Researcher: The target is a 4Fe-4S ferredoxin from Bacillota, a member of a family of small iron-sulfur proteins that carry electrons. The sequence may be only one domain of it. The binder is an antibody Fv, and residues are numbered sequentially along each chain.
Target sequence: MVGHSELKDRSEATTSTADQDQRFSVERWATARGSWTLFPELCKGCGLCIERCPVDVIKWSPELGAYGTNRVTVKAEGCITCKICAYYCPDAAISVTVR
Starting design: VH: DVQLQESGPSLVKPSQTLSLTCSVTGDSYNSPMWSWIRKFPGNRLEYMGYVIYNGKTHYNPSLKSRISITRDTSKNQYYLDLNSVTTEDTATYYCANGLGDYWGQGTLVTVSA VL: DIVLTQSPATLSVTPGNSVSLSCRASQSVFKLLHWYQQKSHESPRLLIKYADELDSGIPSRFSGSGSGTDFTLSINSVETEDFGMYFCQQFFDLPMTFGGGTKLEIK

Predicted starting complex, target first:
Amino acid sequence: MVGHSELKDRSEATTSTADQDQRFSVERWATARGSWTLFPELCKGCGLCIERCPVDVIKWSPELGAYGTNRVTVKAEGCITCKICAYYCPDAAISVTVR
Amino acid sequence: DVQLQESGPSLVKPSQTLSLTCSVTGDSYNSPMWSWIRKFPGNRLEYMGYVIYNGKTHYNPSLKSRISITRDTSKNQYYLDLNSVTTEDTATYYCANGLGDYWGQGTLVTVSA
Amino acid sequence: DIVLTQSPATLSVTPGNSVSLSCRASQSVFKLLHWYQQKSHESPRLLIKYADELDSGIPSRFSGSGSGTDFTLSINSVETEDFGMYFCQQFFDLPMTFGGGTKLEIK
Repeated sequence: MVGHSELKDRSEATTSTADQDQRFSVERWATARGSWTLFPELCKGCGLCIERCPVDVIKWSPELGAYGTNRVTVKAEGCITCKICAYYCPDAAISVTVR
Repeated sequence: DVQLQESGPSLVKPSQTLSLTCSVTGDSYNSPMWSWIRKFPGNRLEYMGYVIYNGKTHYNPSLKSRISITRDTSKNQYYLDLNSVTTEDTATYYCANGLGDYWGQGTLVTVSA
Repeated sequence: DIVLTQSPATLSVTPGNSVSLSCRASQSVFKLLHWYQQKSHESPRLLIKYADELDSGIPSRFSGSGSGTDFTLSINSVETEDFGMYFCQQFFDLPMTFGGGTKLEIK
């Protein structure tokens, strides 16, 4: 089961699951200029996005990923929506949208 | 509307420290990243470095031993210190916000004996 | 460092004609490249974001294209206020770097 609080100001995400057959959980944070989205079931905990973030806002989550591996999270209030992390992720677990 | 204004000396002697201030108005105080860029004679631009919302900095390796960028959030000001300048540091210095959304007007600093 | 090579260094054009300016990266920067205009005695002004997104308030005669290593800024029907310097900038890898610029001047 997933489901969390509504999208809130800063560093919080909305979580949704459409149905159990066909989709991954989605965690989305609003940023100043768009959104930062994680697909936790795709994140294999490689840490490349943390290493490459120019503003150091991607961190290890205290929660484990879908397979018991590490996963990342974001402090969205500091994100500049540069998309670097999305291009570095080898598993396409991060999507960044610019408004 | 964000406006940035550089201030500081226009002439600095070799071996001294170049110190500049960037004053920001109209920013919602949510900008996570502030940068210094310089333009040399001959139109070459160099990205010098930046400071982020939590005070951490990233510097161009060519300048790392000489450069310091700091922030005073209460004054909405950002500072550049460049130590041990030579005539090759003569340039127009700009501050900029984010990924270059807004730039200051620039200030020419001449390094000359 | 990622080197951005802009060509030509100078481009002379009669107002009303169209031009294209090139920026080539030494390695892929994907679409993480901005274009700036700088007129004499002014600061740089952001024109194109993420290779092909027109910044707010920029005339539609400007456009950008490309990804990876090859990028183009196009100006349809150049106007007299368009003369000046044009720079590309990558922000994919640190240190962020700029191209050497193209001077657009009246023919």
Where does the antibody sit?

Modeller: On a patch built from loops, helix and strand. VH covers the target's R33, the P54–V57 loop and G78 to I80. VL covers T81 to I84, Y87, Y88 and V98. The patch mixes greasy and aromatic residues with charged ones: R33, R52, K59 and K83 are positive, D56 and E77 negative. All structures and binding outcomes discussed here come from a structure prediction model, not from laboratory measurements.

Researcher: Round one makes three mutations: VH Y50→F in H2, VL L32→F in L1 and VL Y50→N in L2. What happens?

Modeller: The trio is predicted to bind far worse, so the working design stays as it is. Before, VH Y50 hydrogen-bonds to the backbone of P54 and rests against it, VL L32 touches K83, I84 and Y87, and VL Y50 hydrogen-bonds to the backbone of T81 while covering C82, K83 and V98. Afterwards the model finds no placement it trusts, so there are no new contacts to compare and no single mutation to blame.

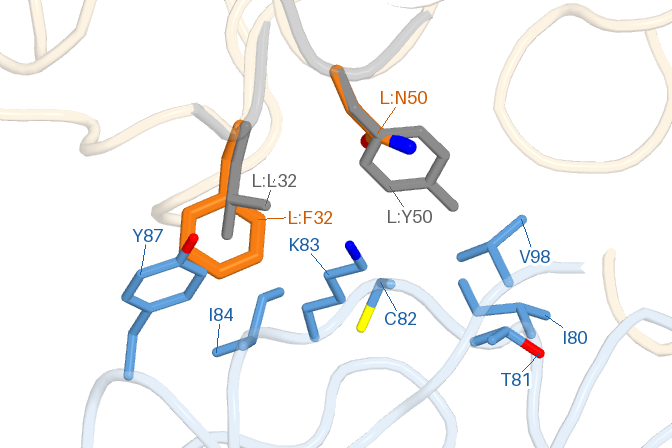
VL L32→F and Y50→N laid onto the earlier design's pose, near target residues I80 to I84, Y87 and V98; old side chains are gray, new ones orange and target residues blue. Here and below, any dashes link polar atoms that lie close in one sampled model; a bond that most other predictions lack is treated as absent in the text.

Researcher: Round two pairs VH Y50→F with VH Y53→W, also in H2, and VL F91→L in L3. Better or worse?

Modeller: Worse, by prediction, and the working design is kept. VH F50 still touches P54 but loses the hydrogen bond. W53 keeps V57, swaps G78 for K75 and gains a hydrogen bond to the backbone of V55. VL L91 gives up F91's contact with C82 for a faint one with I84. The lost hydrogen bond and the smaller L3 side chain may both cost something, but the round can't separate them.

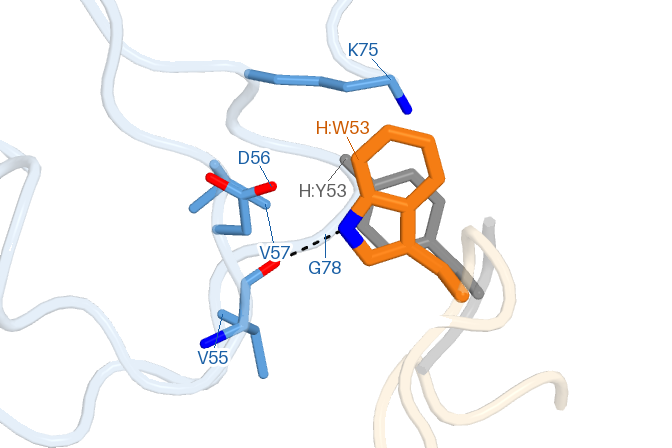
VH Y53→W beside target residues V55, D56, V57, K75 and G78.

Researcher: Round three changes VL only: F30→L in L1 and Y50→D in L2.

Modeller: This pair is predicted to impair binding, and it is not carried forward. L30 still reaches Y87, as F30 does. D50 loses the hydrogen bond to T81 and the contact with V98, keeping only a weak touch on C82 and K83. A short, charged side chain probably can't replace the tyrosine's broad surface, even beside a lysine.

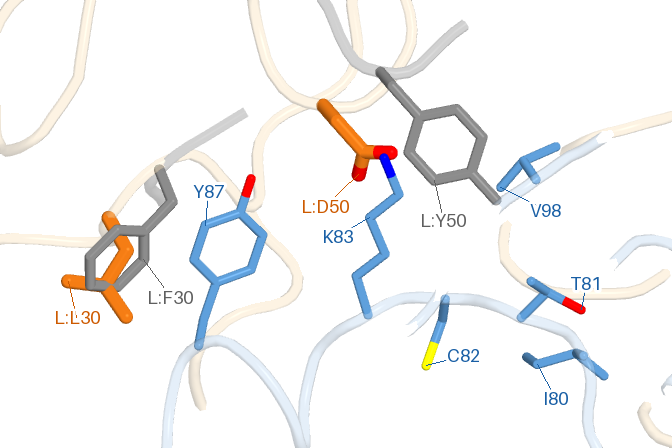
VL Y50→D and F30→L, with target residues I80 to K83, Y87 and V98.

Researcher: Round four: VH P32→K in H1, with VL Y50→G in L2.

Modeller: The pair ranks worse, so the working design is unchanged. VH P32 touches G78 and I80; K32 keeps only G78. VL G50 has no side chain to offer and makes no lasting contact. The whole pose shifts, and VH M33 lets go of I80. Losing the tyrosine is a likely contributor, though the lysine's share is unknown.

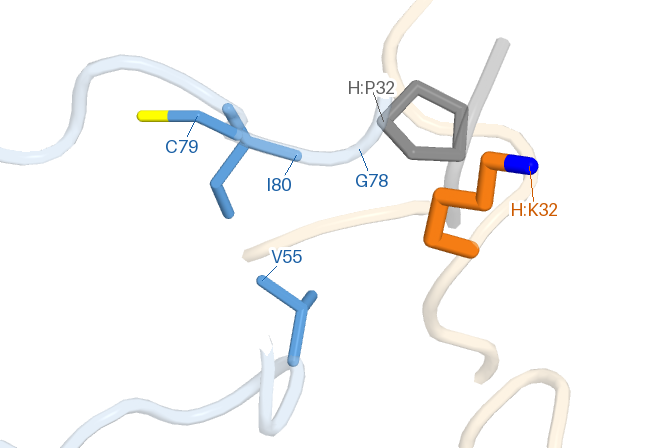
VH P32→K near target residues V55, G78, C79 and I80.

Researcher: Round five puts a charge in H2, VH I52→K, and a small greasy residue in L2, VL Y50→V.

Modeller: It is computed to be strongly unfavorable, and the working design stands. VH I52 normally sits against V55, a greasy partner that gives a lysine's charge little reason to be there. VL Y50 has the T81, C82, K83 and V98 contacts already described. With both replaced, the model gives no reliable pose, so the damage can't be divided between them.

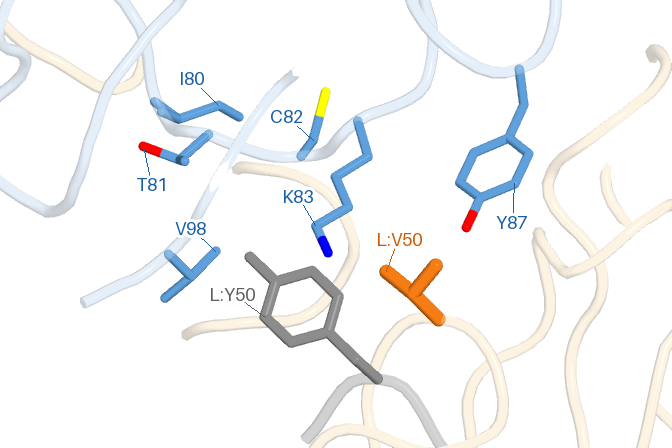
VL Y50→V near target residues I80 to K83, Y87 and V98.

Researcher: Round six: VL E53→M in L2 and VL F92→L in L3.

Modeller: These two are predicted to improve binding, and both join the working design. E53 only grazes K83, whereas M53 rests on V98, a nonpolar match. L92 keeps F92's contact with Y88. Nearby, VL D93 exchanges its salt bridge with R52 for a hydrogen bond to Y88. The methionine's new contact is a plausible source of the gain, but the mutations aren't tested apart.

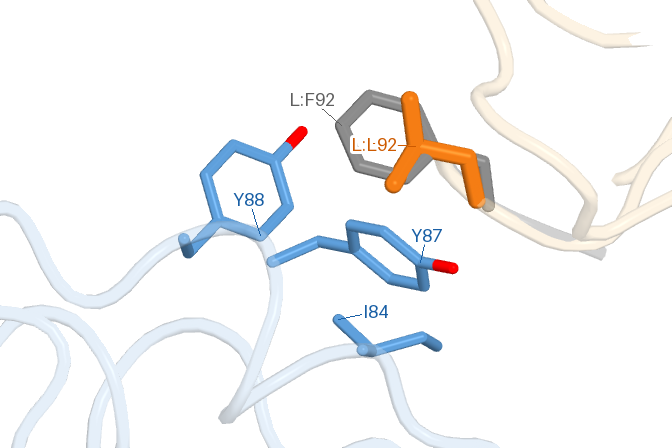
VL F92→L beside target residues I84, Y87 and Y88.

Researcher: Round seven is all VH: P32→D in H1, H58→Y in H2 and D101→E in H3.

Modeller: The set ranks better, and all three mutations are carried forward. D32 trades P32's contacts with G78 and I80 for a salt bridge with R33. E101 keeps the salt bridge D101 already has with R33. Y58 loses H58's slight touch on P54. Around them, S31 now meets G78, N54 hydrogen-bonds to D56, and M33 moves from V55 to P54. A second acid facing R33 may well help, though credit belongs to the set.

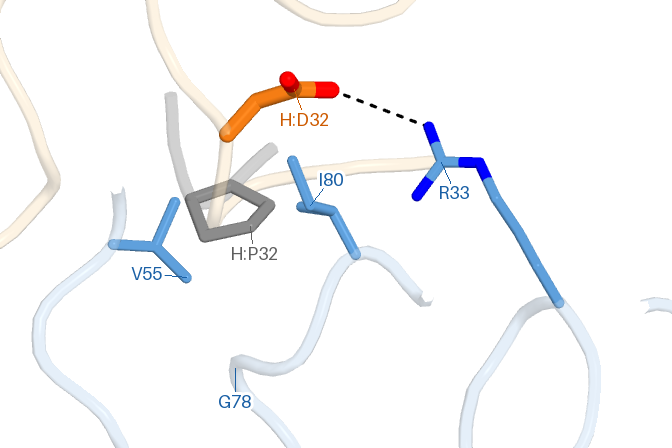
VH P32→D near target residues R33, V55, G78 and I80.

Researcher: Round eight tests a single mutation in L2, VL Y50→S.

Modeller: It is predicted to be harmful, and the working design keeps its tyrosine. Y50 hydrogen-bonds to the backbone of T81 and covers C82, K83 and V98; S50 holds none of that. VL L32 also loses K83, and VH N54 loses its hydrogen bond to D56. Serine is polar, but probably too small to fill the space.

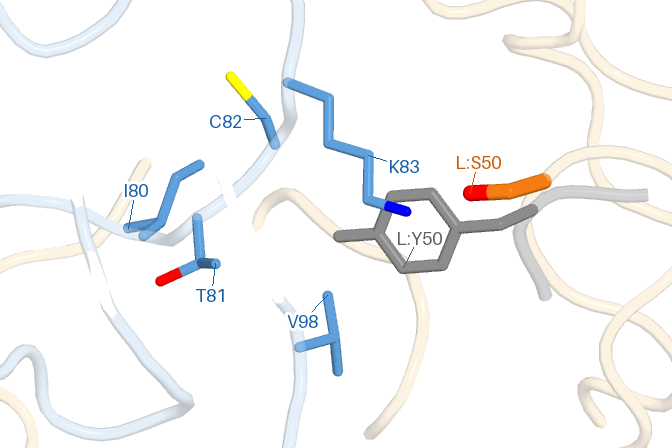
VL Y50→S with target residues I80 to K83 and V98.

Researcher: Round nine is also a single mutation: VL K31→D in L1, near Y87.

Modeller: The swap is predicted to bind better and enters the working design. K31 makes only a marginal contact with Y87. D31 forms a salt bridge with K83, hydrogen-bonds to Y87 and rests against it. Replacing a positive charge with a negative one beside the target's lysine is the likely reason. VH L99 gives up its contact with C82 along the way.

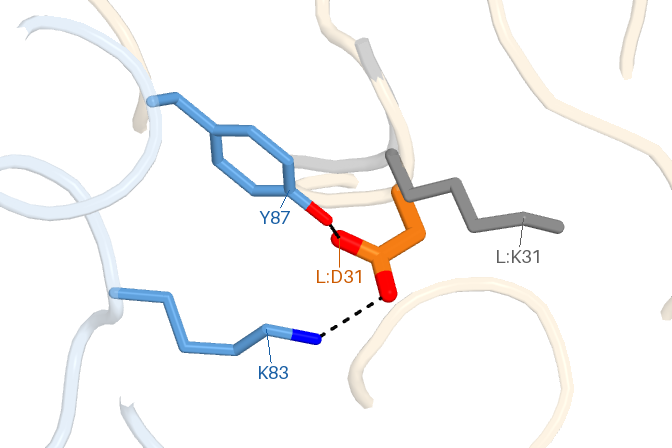
VL K31→D beside target residues K83 and Y87.

Researcher: Round ten: VH D32→L in H1 and VL F30→G in L1.

Modeller: Together they rank worse, and neither is kept. L32 gives up the salt bridge with R33 for contact with G78. G30 drops most of F30's contact with Y87. VH M33 regains V55 and L99 regains C82, but L99 loses R33. One mutation removes a charge pair and the other an aromatic ring, so either could be responsible.

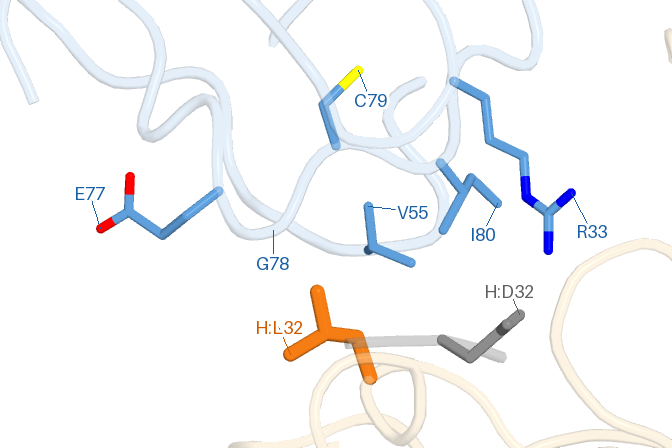
VH D32→L near target residues R33, V55 and E77 to I80.

Researcher: Round eleven takes VL F30 alone and makes it histidine, F30→H.

Modeller: There is no real change in predicted binding, so the working design keeps F30. Both side chains rest against Y87. Histidine is also an aromatic ring, which may be why it is harmless here.

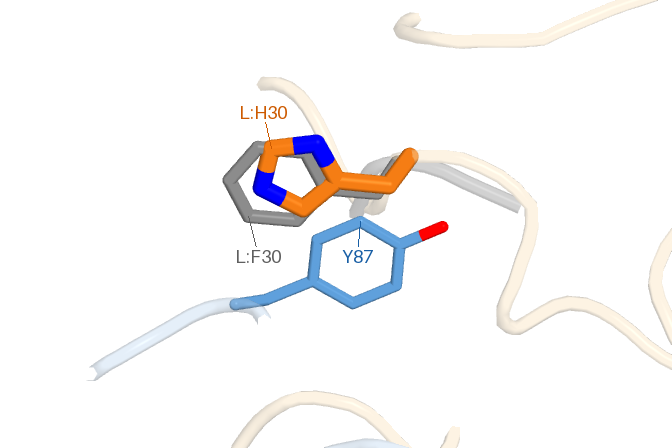
VL F30→H beside target residue Y87.

Researcher: Round twelve combines VH N54→R in H2, VH L99→M in H3 and VL Y50→E in L2.

Modeller: The combination is predicted to impair binding and is dropped. R54 strengthens the link to D56, with a salt bridge and a backbone hydrogen bond, but brings its positive charge close to K59. M99 keeps I80 and exchanges R33 for C82. E50 gains a salt bridge with K83 yet loses the hydrogen bond to T81 and the contact with V98. New charge pairs evidently don't cover the total cost, whose source stays unresolved.

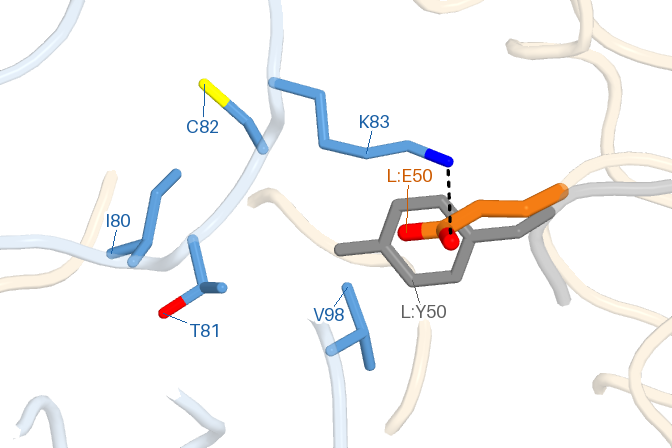
VL Y50→E with target residues I80 to K83 and V98.

Researcher: Round thirteen: VH S31→D in H1, on its own.

Modeller: It comes out level with the working design, which stays unchanged. S31 touches G78. D31 does too, and adds a salt bridge with K75, but it also sits near the like-charged E77. Attraction and repulsion may roughly cancel.

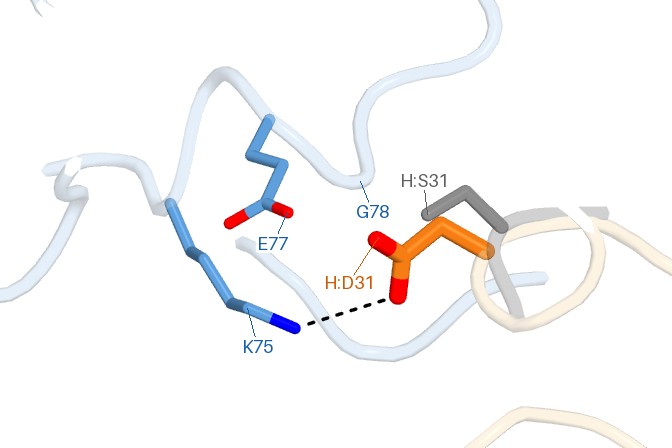
VH S31→D near target residues K75, E77 and G78.

Researcher: Round fourteen: VH S31→Y in H1, with VL Y50→F and VL M53→I in L2.

Modeller: Predicted binding is about the same, and the mutations aren't adopted. Y31 widens S31's contact from G78 to K75 and E77. F50 loses the hydrogen bond to T81 but still covers K83 and V98, and touches C82 as well. I53 keeps M53's contact with V98. The aromatic ring at VL 50 may count for more than its hydroxyl, unless another mutation hides a loss.

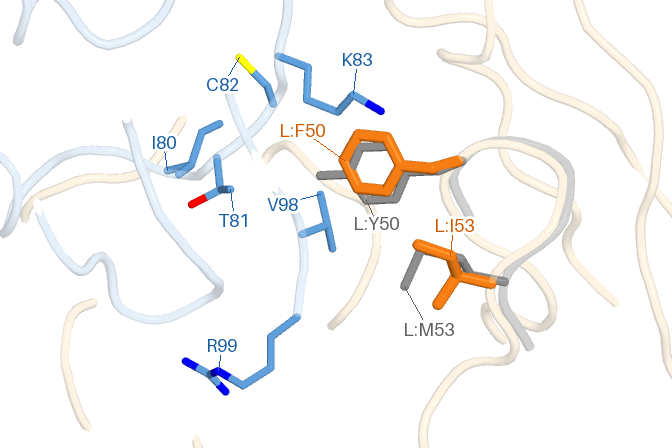
VL Y50→F and M53→I with target residues I80 to K83, V98 and R99.

Researcher: Round fifteen: VH L99→Y in H3, alone.

Modeller: Tyrosine ranks worse, so leucine stays. L99 touches R33 and I80; Y99 keeps I80 and trades R33 for C82, while M33 gains V55. The contact count hardly suffers, so the contacts alone don't explain the drop. The larger, more polar side chain may simply fit less well.

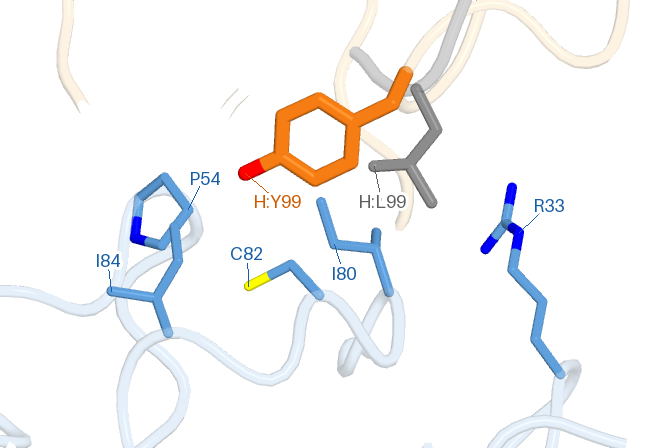
VH L99→Y near target residues R33, P54, I80, C82 and I84.

Researcher: Round sixteen: VL Y50→V in L2, this time without a partner.

Modeller: It is computed to be unfavorable, and Y50 remains. The valine loses the hydrogen bond to T81 and the contact with V98, leaving a faint touch on K83. It is greasy but small, and has no ring to spread over the surface.

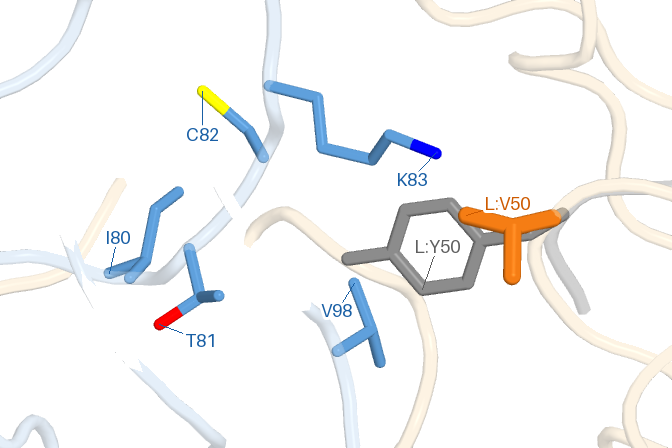
VL Y50→V with target residues I80 to K83 and V98.

Researcher: So where does the working design end up?

Modeller: The best design is the one from round nine. It carries VH P32→D, H58→Y and D101→E, and VL K31→D, E53→M and F92→L. It is predicted to bind far better than the start, with a confident modelled interface.
Final design: VH: DVQLQESGPSLVKPSQTLSLTCSVTGDSYNSDMWSWIRKFPGNRLEYMGYVIYNGKTYYNPSLKSRISITRDTSKNQYYLDLNSVTTEDTATYYCANGLGEYWGQGTLVTVSA VL: DIVLTQSPATLSVTPGNSVSLSCRASQSVFDLLHWYQQKSHESPRLLIKYADMLDSGIPSRFSGSGSGTDFTLSINSVETEDFGMYFCQQFLDLPMTFGGGTKLEIK

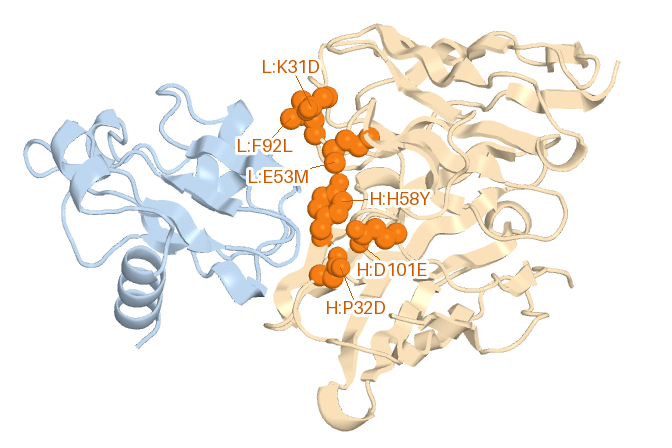
The whole final complex, with the target pale blue, the binder pale orange and the side chains that differ from the start shown as orange spheres.

Researcher: What does this target want from a binder?

Modeller: First, the predictions favor a large aromatic side chain at VL 50, over T81, K83 and V98. Serine and valine each rank worse alone, and asparagine, aspartate, glycine and glutamate all appear in losing combinations. Phenylalanine holds level, though only in company.

Second, they favor acids facing the target's positive charges. VL D31 opposite K83 is the clearest case, because it is tested alone. VH D32 and E101 opposite R33 fit the same pattern, but they arrive together with a third mutation. An acid isn't a cure-all: at VL 50 it accompanies losses, and VH S31→D near E77 gains nothing.

Third, keep matched surfaces. An aromatic at VL 30 suits Y87, and a nonpolar residue at VL 53 suits V98. Leucine at VH 99 ranks above tyrosine, for reasons the contacts leave open. VH Y50 by P54 and I52 by V55 look worth keeping, though their replacements are only tried in combinations.

What to avoid is a small or charged side chain at VL 50, and probably a lysine at VH 52 against the greasy V55.